# Designing an antibody Fv against a DUF3630 family protein

Target, a DUF3630 family protein: MAVTLLPLSNGHYSLEFEPMDLPSVESAIRDHYGVPDKRQYPTSAEYRFGGCSFTFQNEWDDPCLISGSAEGDEILRNLHKALDTAN

Starting Fv: VH: EVQLVQSGAEVKKPGASVKVSCKASGYTSSSRRRHWVRQAPGQGLEWIGGIILFISAGYYRRKFQGRVTMTADTSTSTVYMELSSLRSEDTAVYYCARRRRRGNGSGKGLGYWGQGTLVTVSS VL: DVQVTQSPSSLSASVGDRVTITCRSSQSIQSSNGRSGLSWYLHKPGKAPQLLIYDEKHRASGVPDRFSGSGSGTDFTLTISSLQPEDFATYYCLQSSPADLTFGQGTKVEIK

The site combined a largely hydrophobic strand surface (target L6, L8 and I66), acidic strand residues (target E16 and E18) and a loop with a tryptophan among acids (target E59, W60, D61 and D62). Heavy CDR-H2 covered the hydrophobic surface, while basic side chains from CDR-H1 and CDR-H3 met the acidic regions.

The effects of substitutions were inferred from predicted complexes, so structures and outcomes alike were computed, not measured. Each candidate was built from and compared with the best design so far, called the reference. Binder residues are marked heavy or light, and numbering runs sequentially along each chain.

## The strand surface and CDR-L1

With heavy F54T and light I29W, the predicted interface was about as stable as before. Heavy F54 had rested against target T55, Q57 and I66, whereas the smaller, polar threonine hydrogen-bonded to Q57. The light tryptophan reached target A2 from a previously unengaged position, and heavy R99 lost its salt bridge to target D62. Gains and losses may have cancelled, and neither substitution was kept.

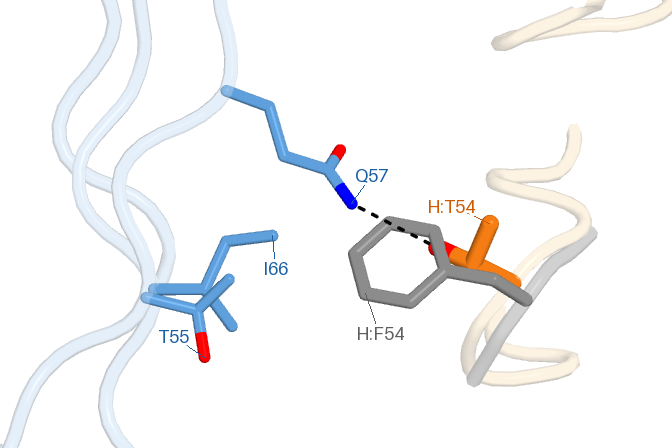
Heavy F54T beside target T55, Q57 and I66, with the old side chain gray, the new one orange and target residues blue. Here and below, any dashes link polar atoms that lie close in one sampled model; the text counts only contacts that most of the models share.

The light S31V candidate was predicted to bind about as strongly as the reference, which stayed in place. Serine had grazed target E18, and valine only brushed E18 and M20, probably burying too little surface to matter. Heavy R32 lost its salt bridge to target D62 without evident net cost.

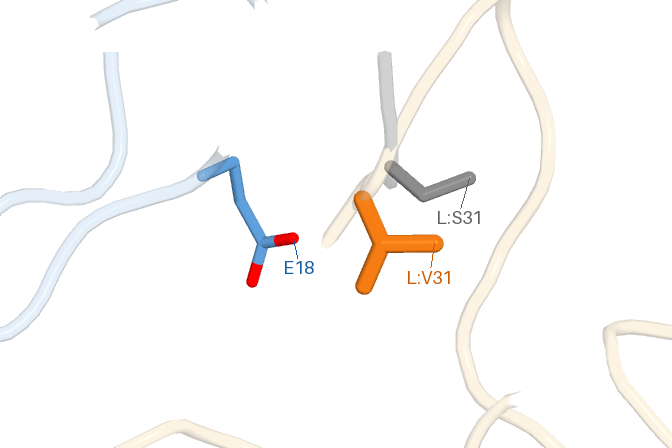
Light S31V beside target E18.

## Around target W60

The candidate pairing heavy R32P with heavy R101K bound better in the prediction and became the reference. Heavy R32 had lain against target Q57 and D62, with a salt bridge to D62 and a hydrogen bond to its backbone. Proline exchanged these for packing against target W60. Heavy K101 touched W60 as the arginine had, and light A99 gained contact with target L6. A proline ring suits an aromatic face and may stiffen the loop, but neither substitution was tested alone.

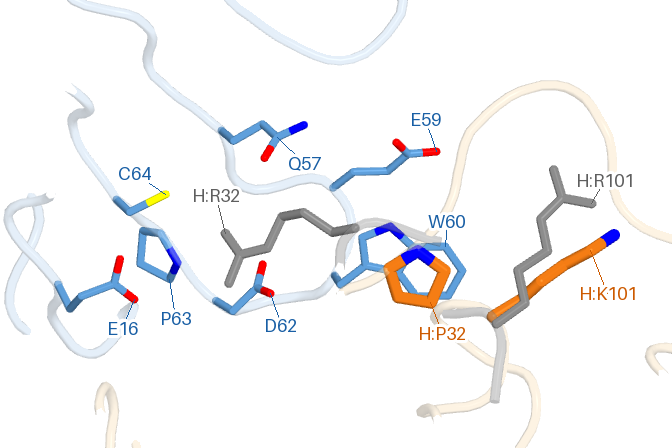
Heavy R32P and heavy R101K with target residues including Q57, E59, W60 and D62.

Heavy P32S with light I29L lowered predicted binding. Serine still met target W60, while leucine gave up the isoleucine's faint contact with target E18. Heavy S30 and heavy R102 lost their hydrogen bonds to target E59, although heavy S31 gained one. A looser CDR-H1 could be responsible, but the light substitution may have contributed.

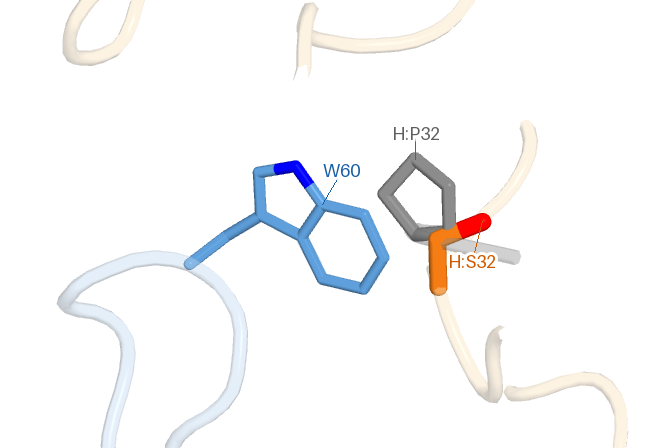
Heavy P32S beside target W60.

The model indicated that heavy R98Y weakened the interface. Arginine had only skimmed target W60, and tyrosine made no lasting contact. The hydrogen bonds from heavy S30 and heavy R102 to target E59 disappeared again, suggesting that this arginine helped position the surrounding loops.

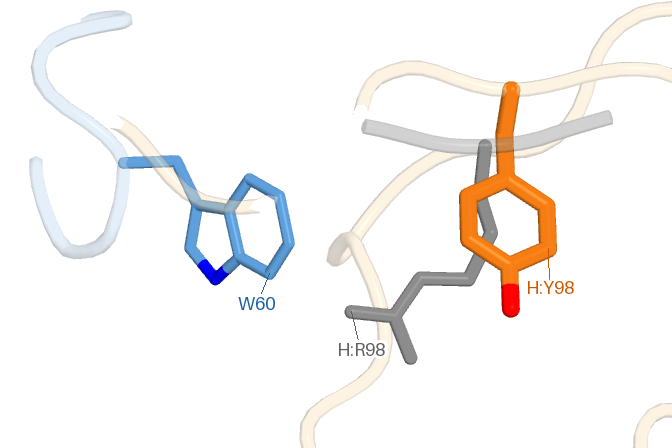
Heavy R98Y beside target W60.

## Target I66 and E59

After heavy I55F, the modelled interface was less stable. Phenylalanine retained the isoleucine's contact with target I66 and added T55, but neighbouring heavy F54 came away from target T55 and Q57. Heavy S30 also lost its bond to target E59. New contacts from heavy I52, R99 and R102 did not compensate, and the adjacent rings may have competed for space.

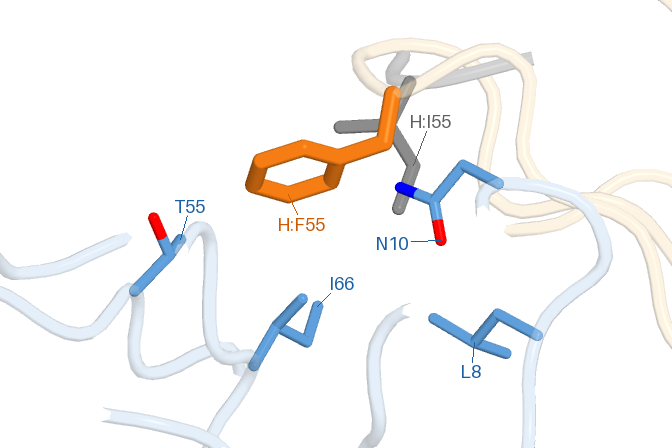
Heavy I55F among target L8, N10, T55 and I66.

The candidate carrying heavy S30D and heavy I52Y was predicted to bind more weakly than the reference. Tyrosine extended the isoleucine's contact with target L8 to S14, C64 and I66, and hydrogen-bonded to target S14 and E16, while heavy Y59 lost contact with L8. Aspartate forfeited the serine's bond to target E59 and most of its contact with target T43. Repulsion from E59 or crowding by the tyrosine could have outweighed the gains.

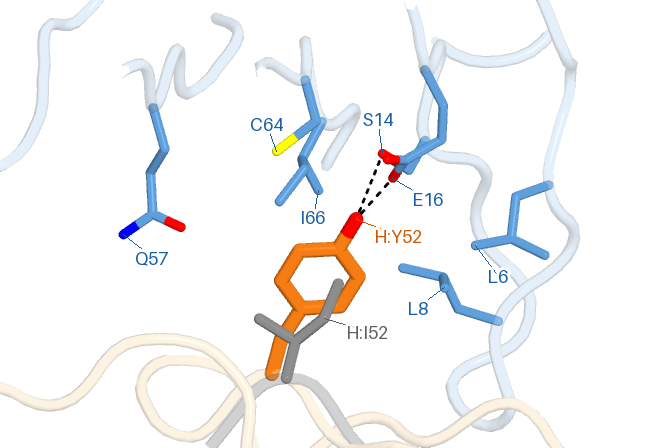
Heavy I52Y with target residues including L8, S14, E16, C64 and I66.

The heavy S30K candidate bound worse in the prediction. Although its charge complemented target E59, lysine only grazed target W60, abandoning the serine's hydrogen bond to E59 and its packing against target T43. Heavy R102 also lost its bond to the E59 backbone. A short hydroxyl side chain appeared to fit this spot better than a long, charged one.

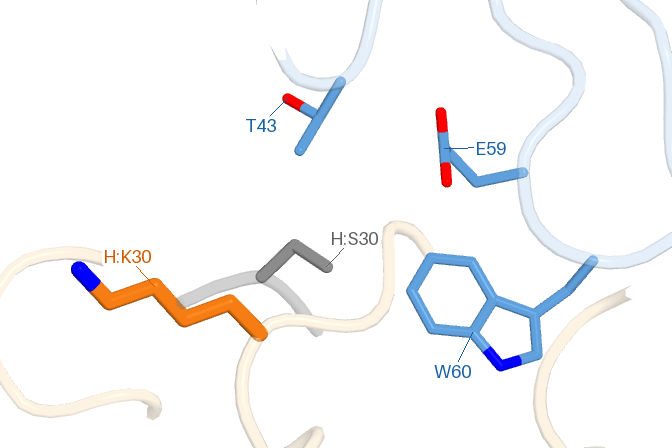
Heavy S30K near target T43, E59 and W60.

## Target E18, W60 and E16

Light S31R kept predicted binding roughly steady and was not retained. Where serine had brushed target E18 and M20, arginine lay against E18 and formed a salt bridge. Heavy R33, I52 and R98 gained packing, but heavy S30, F54 and Y59 lost contacts with target E59, Q57 and L8, respectively. That rearrangement may have offset the new charge pair.

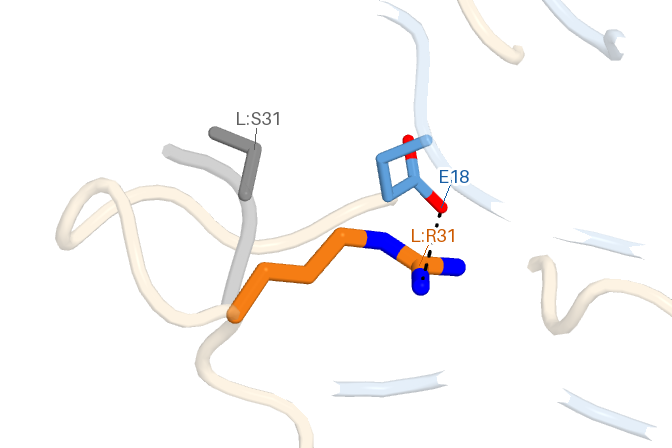
Light S31R beside target E18, with the old binder laid onto the new pose.

According to the model, heavy P32M weakened the interface. Methionine contacted target W60 as proline had, while heavy I52 gained target I66 and heavy Y59 lost target L8. Since serine had also reached W60, proline's advantage plausibly lay in its ring shape or backbone restraint.

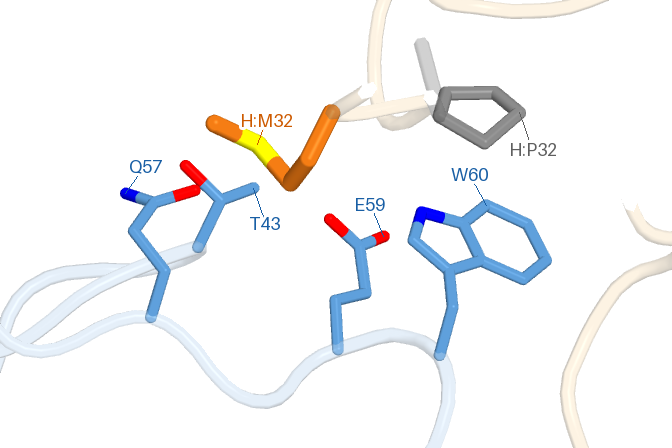
Heavy P32M among target T43, Q57, E59 and W60.

With heavy R33Y, the interface was predicted to be far less stable. Arginine had formed a salt bridge with target E16, which neutral tyrosine cannot do. The candidate could not be placed reliably on the target, so its contacts were unknown, but the result suggested that this charge pair anchored the complex.

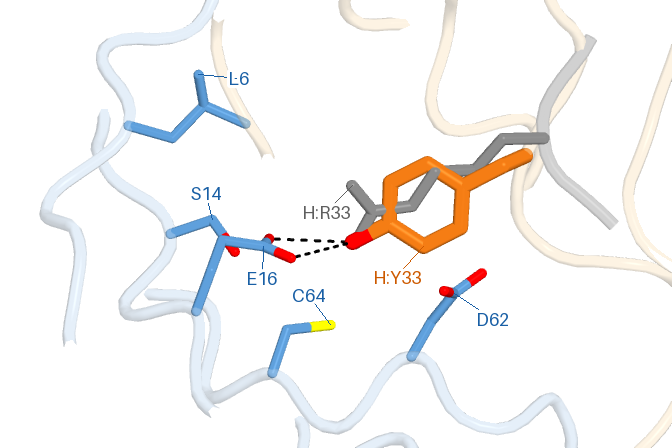
Heavy R33Y with target L6, S14, E16, D62 and C64.

## CDR-H3 and the light-chain loops

The heavy R102I candidate was predicted to bind more strongly than the reference and replaced it. Arginine had hydrogen-bonded to the backbone of target N58 and E59 and lain against E59 and D61, whereas isoleucine had no persistent contact. Heavy I52 regained target I66, but that had also happened in weaker candidates. The contacts did not explain the improvement.

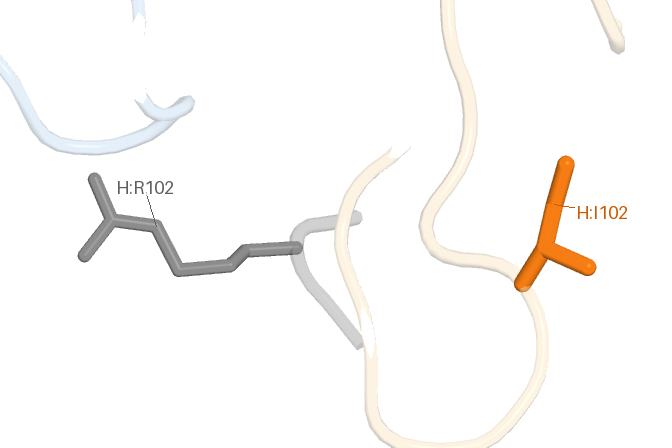
Heavy R102I, with the old binder laid onto the new pose and no target residue close enough to draw.

Combining heavy R100E with light P98I gave far worse predicted binding. Glutamate skimmed target W60 as arginine had, but reversed the charge near an acidic loop. Isoleucine lost the light proline's packing against target E16. Either change could have been responsible, and new contacts from light S31 and N33 to target E18 and M20 did not rescue the pair.

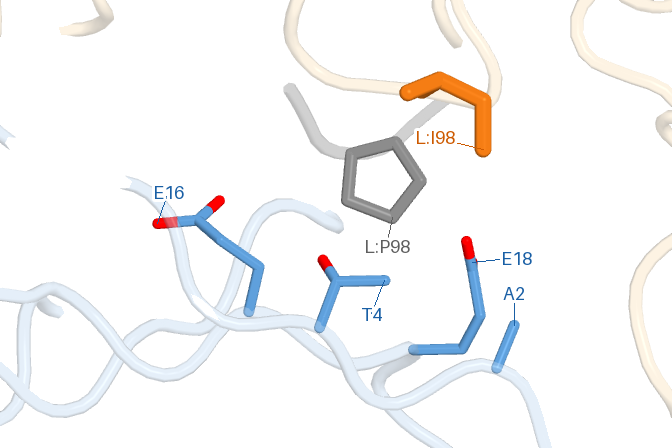
Light P98I near target A2, T4, E16 and E18.

Heavy S106V with light S32K left predicted binding about level, and neither was carried forward. Valine exchanged the heavy serine's hydrogen bond to the target W60 backbone for packing against that residue. The longer lysine settled against target M20, which the light serine had only grazed, and light A99 reached target E16. Added packing may have balanced the lost bond.

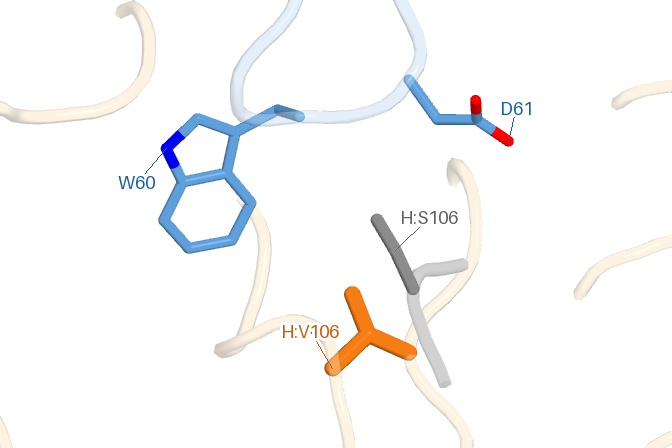
Heavy S106V beside target W60 and D61.

In the model, heavy T28D with heavy K108R weakened the interface. Neither threonine nor aspartate engaged the target steadily, and arginine preserved the lysine's salt bridge to target E18. Heavy S31 and I102 gained packing on the target W60 loop, while heavy S30 lost its bond to target E59. This pairing alone could not show which substitution was costly.

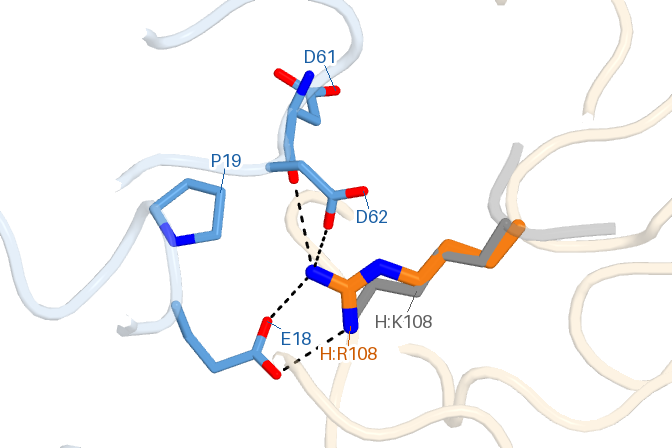
Heavy K108R with target E18, P19, D61 and D62.

After heavy K108R alone, the computed interface was far less stable. The salt bridge to target E18 persisted, so the contacts did not account for the drop. Arginine's broad guanidinium group may have fitted less well than lysine's compact amine. Heavy T28D had, if anything, softened the penalty in the preceding candidate.

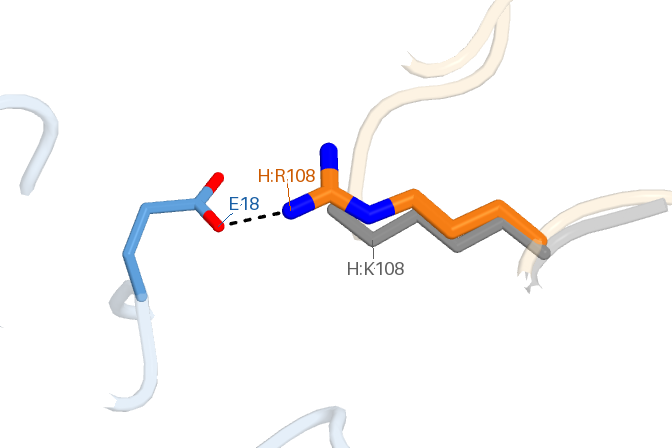
Heavy K108R beside target E18.

The heavy R98K candidate was predicted to bind far more weakly than the reference. Lysine kept both the charge and the glancing contact with target W60, and heavy I102 and light N33 even gained packing. With no lost contact to blame, and tyrosine also disfavoured here, arginine's particular shape or hydrogen bonding may have supported the base of CDR-H3.

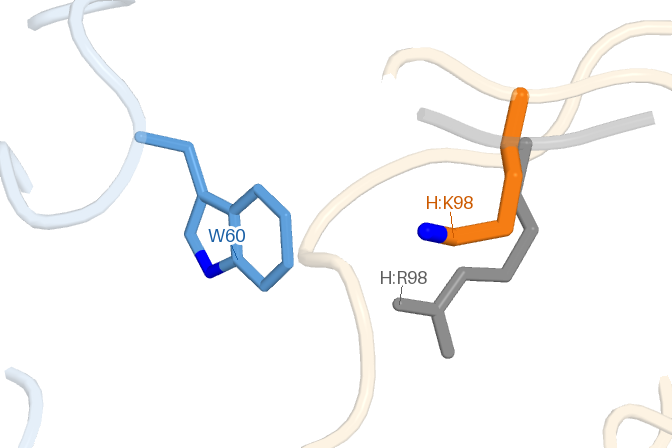
Heavy R98K beside target W60.

The candidate with light S32Y and light P98I bound far worse in the prediction. Tyrosine turned a faint touch on target M20 into packing against target P19, M20 and D61, with a hydrogen bond to D61. Isoleucine again lost the proline's contact with target E16. Its presence in both large drops made light P98I the likelier cause, although it was never isolated.

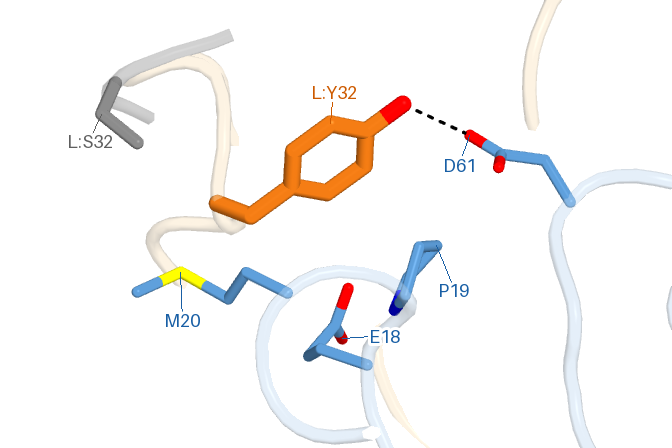
Light S32Y near target E18, P19, M20 and D61, with the old binder laid onto the new pose.

## The whole interface

The best design carried heavy R32P, R101K and R102I, with the light chain unchanged, and was predicted to bind far better than the starting Fv.

Final Fv: VH: EVQLVQSGAEVKKPGASVKVSCKASGYTSSSPRRHWVRQAPGQGLEWIGGIILFISAGYYRRKFQGRVTMTADTSTSTVYMELSSLRSEDTAVYYCARRRKIGNGSGKGLGYWGQGTLVTVSS VL: DVQVTQSPSSLSASVGDRVTITCRSSQSIQSSNGRSGLSWYLHKPGKAPQLLIYDEKHRASGVPDRFSGSGSGTDFTLTISSLQPEDFATYYCLQSSPADLTFGQGTKVEIK

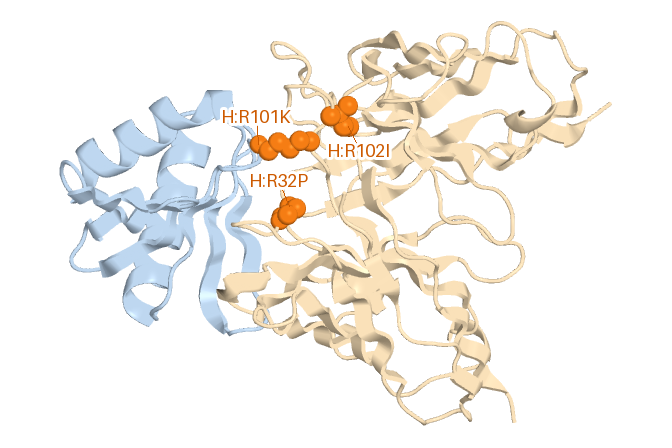
The final complex, with the target pale blue, the binder pale orange and side chains that differ from the start as orange spheres.

The predictions favoured a hydrophobic CDR-H2 on the strands, with heavy I52, F54, I55 and Y59 covering target L6, L8, T55 and I66, and the heavy G58 backbone bonding to target S9. Around target W60 they favoured proline at heavy 32, accompanied by the long side chains of heavy R99 and K101, with the small hydroxyl of heavy S30 bonding to target E59.

In the confidently modelled final complex, the other acids paired with basic side chains: heavy R33 with target E16, heavy K108 with target E18, heavy R99 with target D62 and light R35 with target D61. Charge alone was insufficient, since the predictions preferred lysine at heavy 108 and arginine at heavy 98. They also preferred isoleucine to arginine at heavy 102, despite its lack of steady contact.

The predictions argued against tyrosine at heavy 33, phenylalanine at heavy 55, lysine and possibly aspartate at heavy 30, and probably against losing light P98. Extra contacts from light CDR-L1 brought no net predicted gain in the candidates that changed that loop.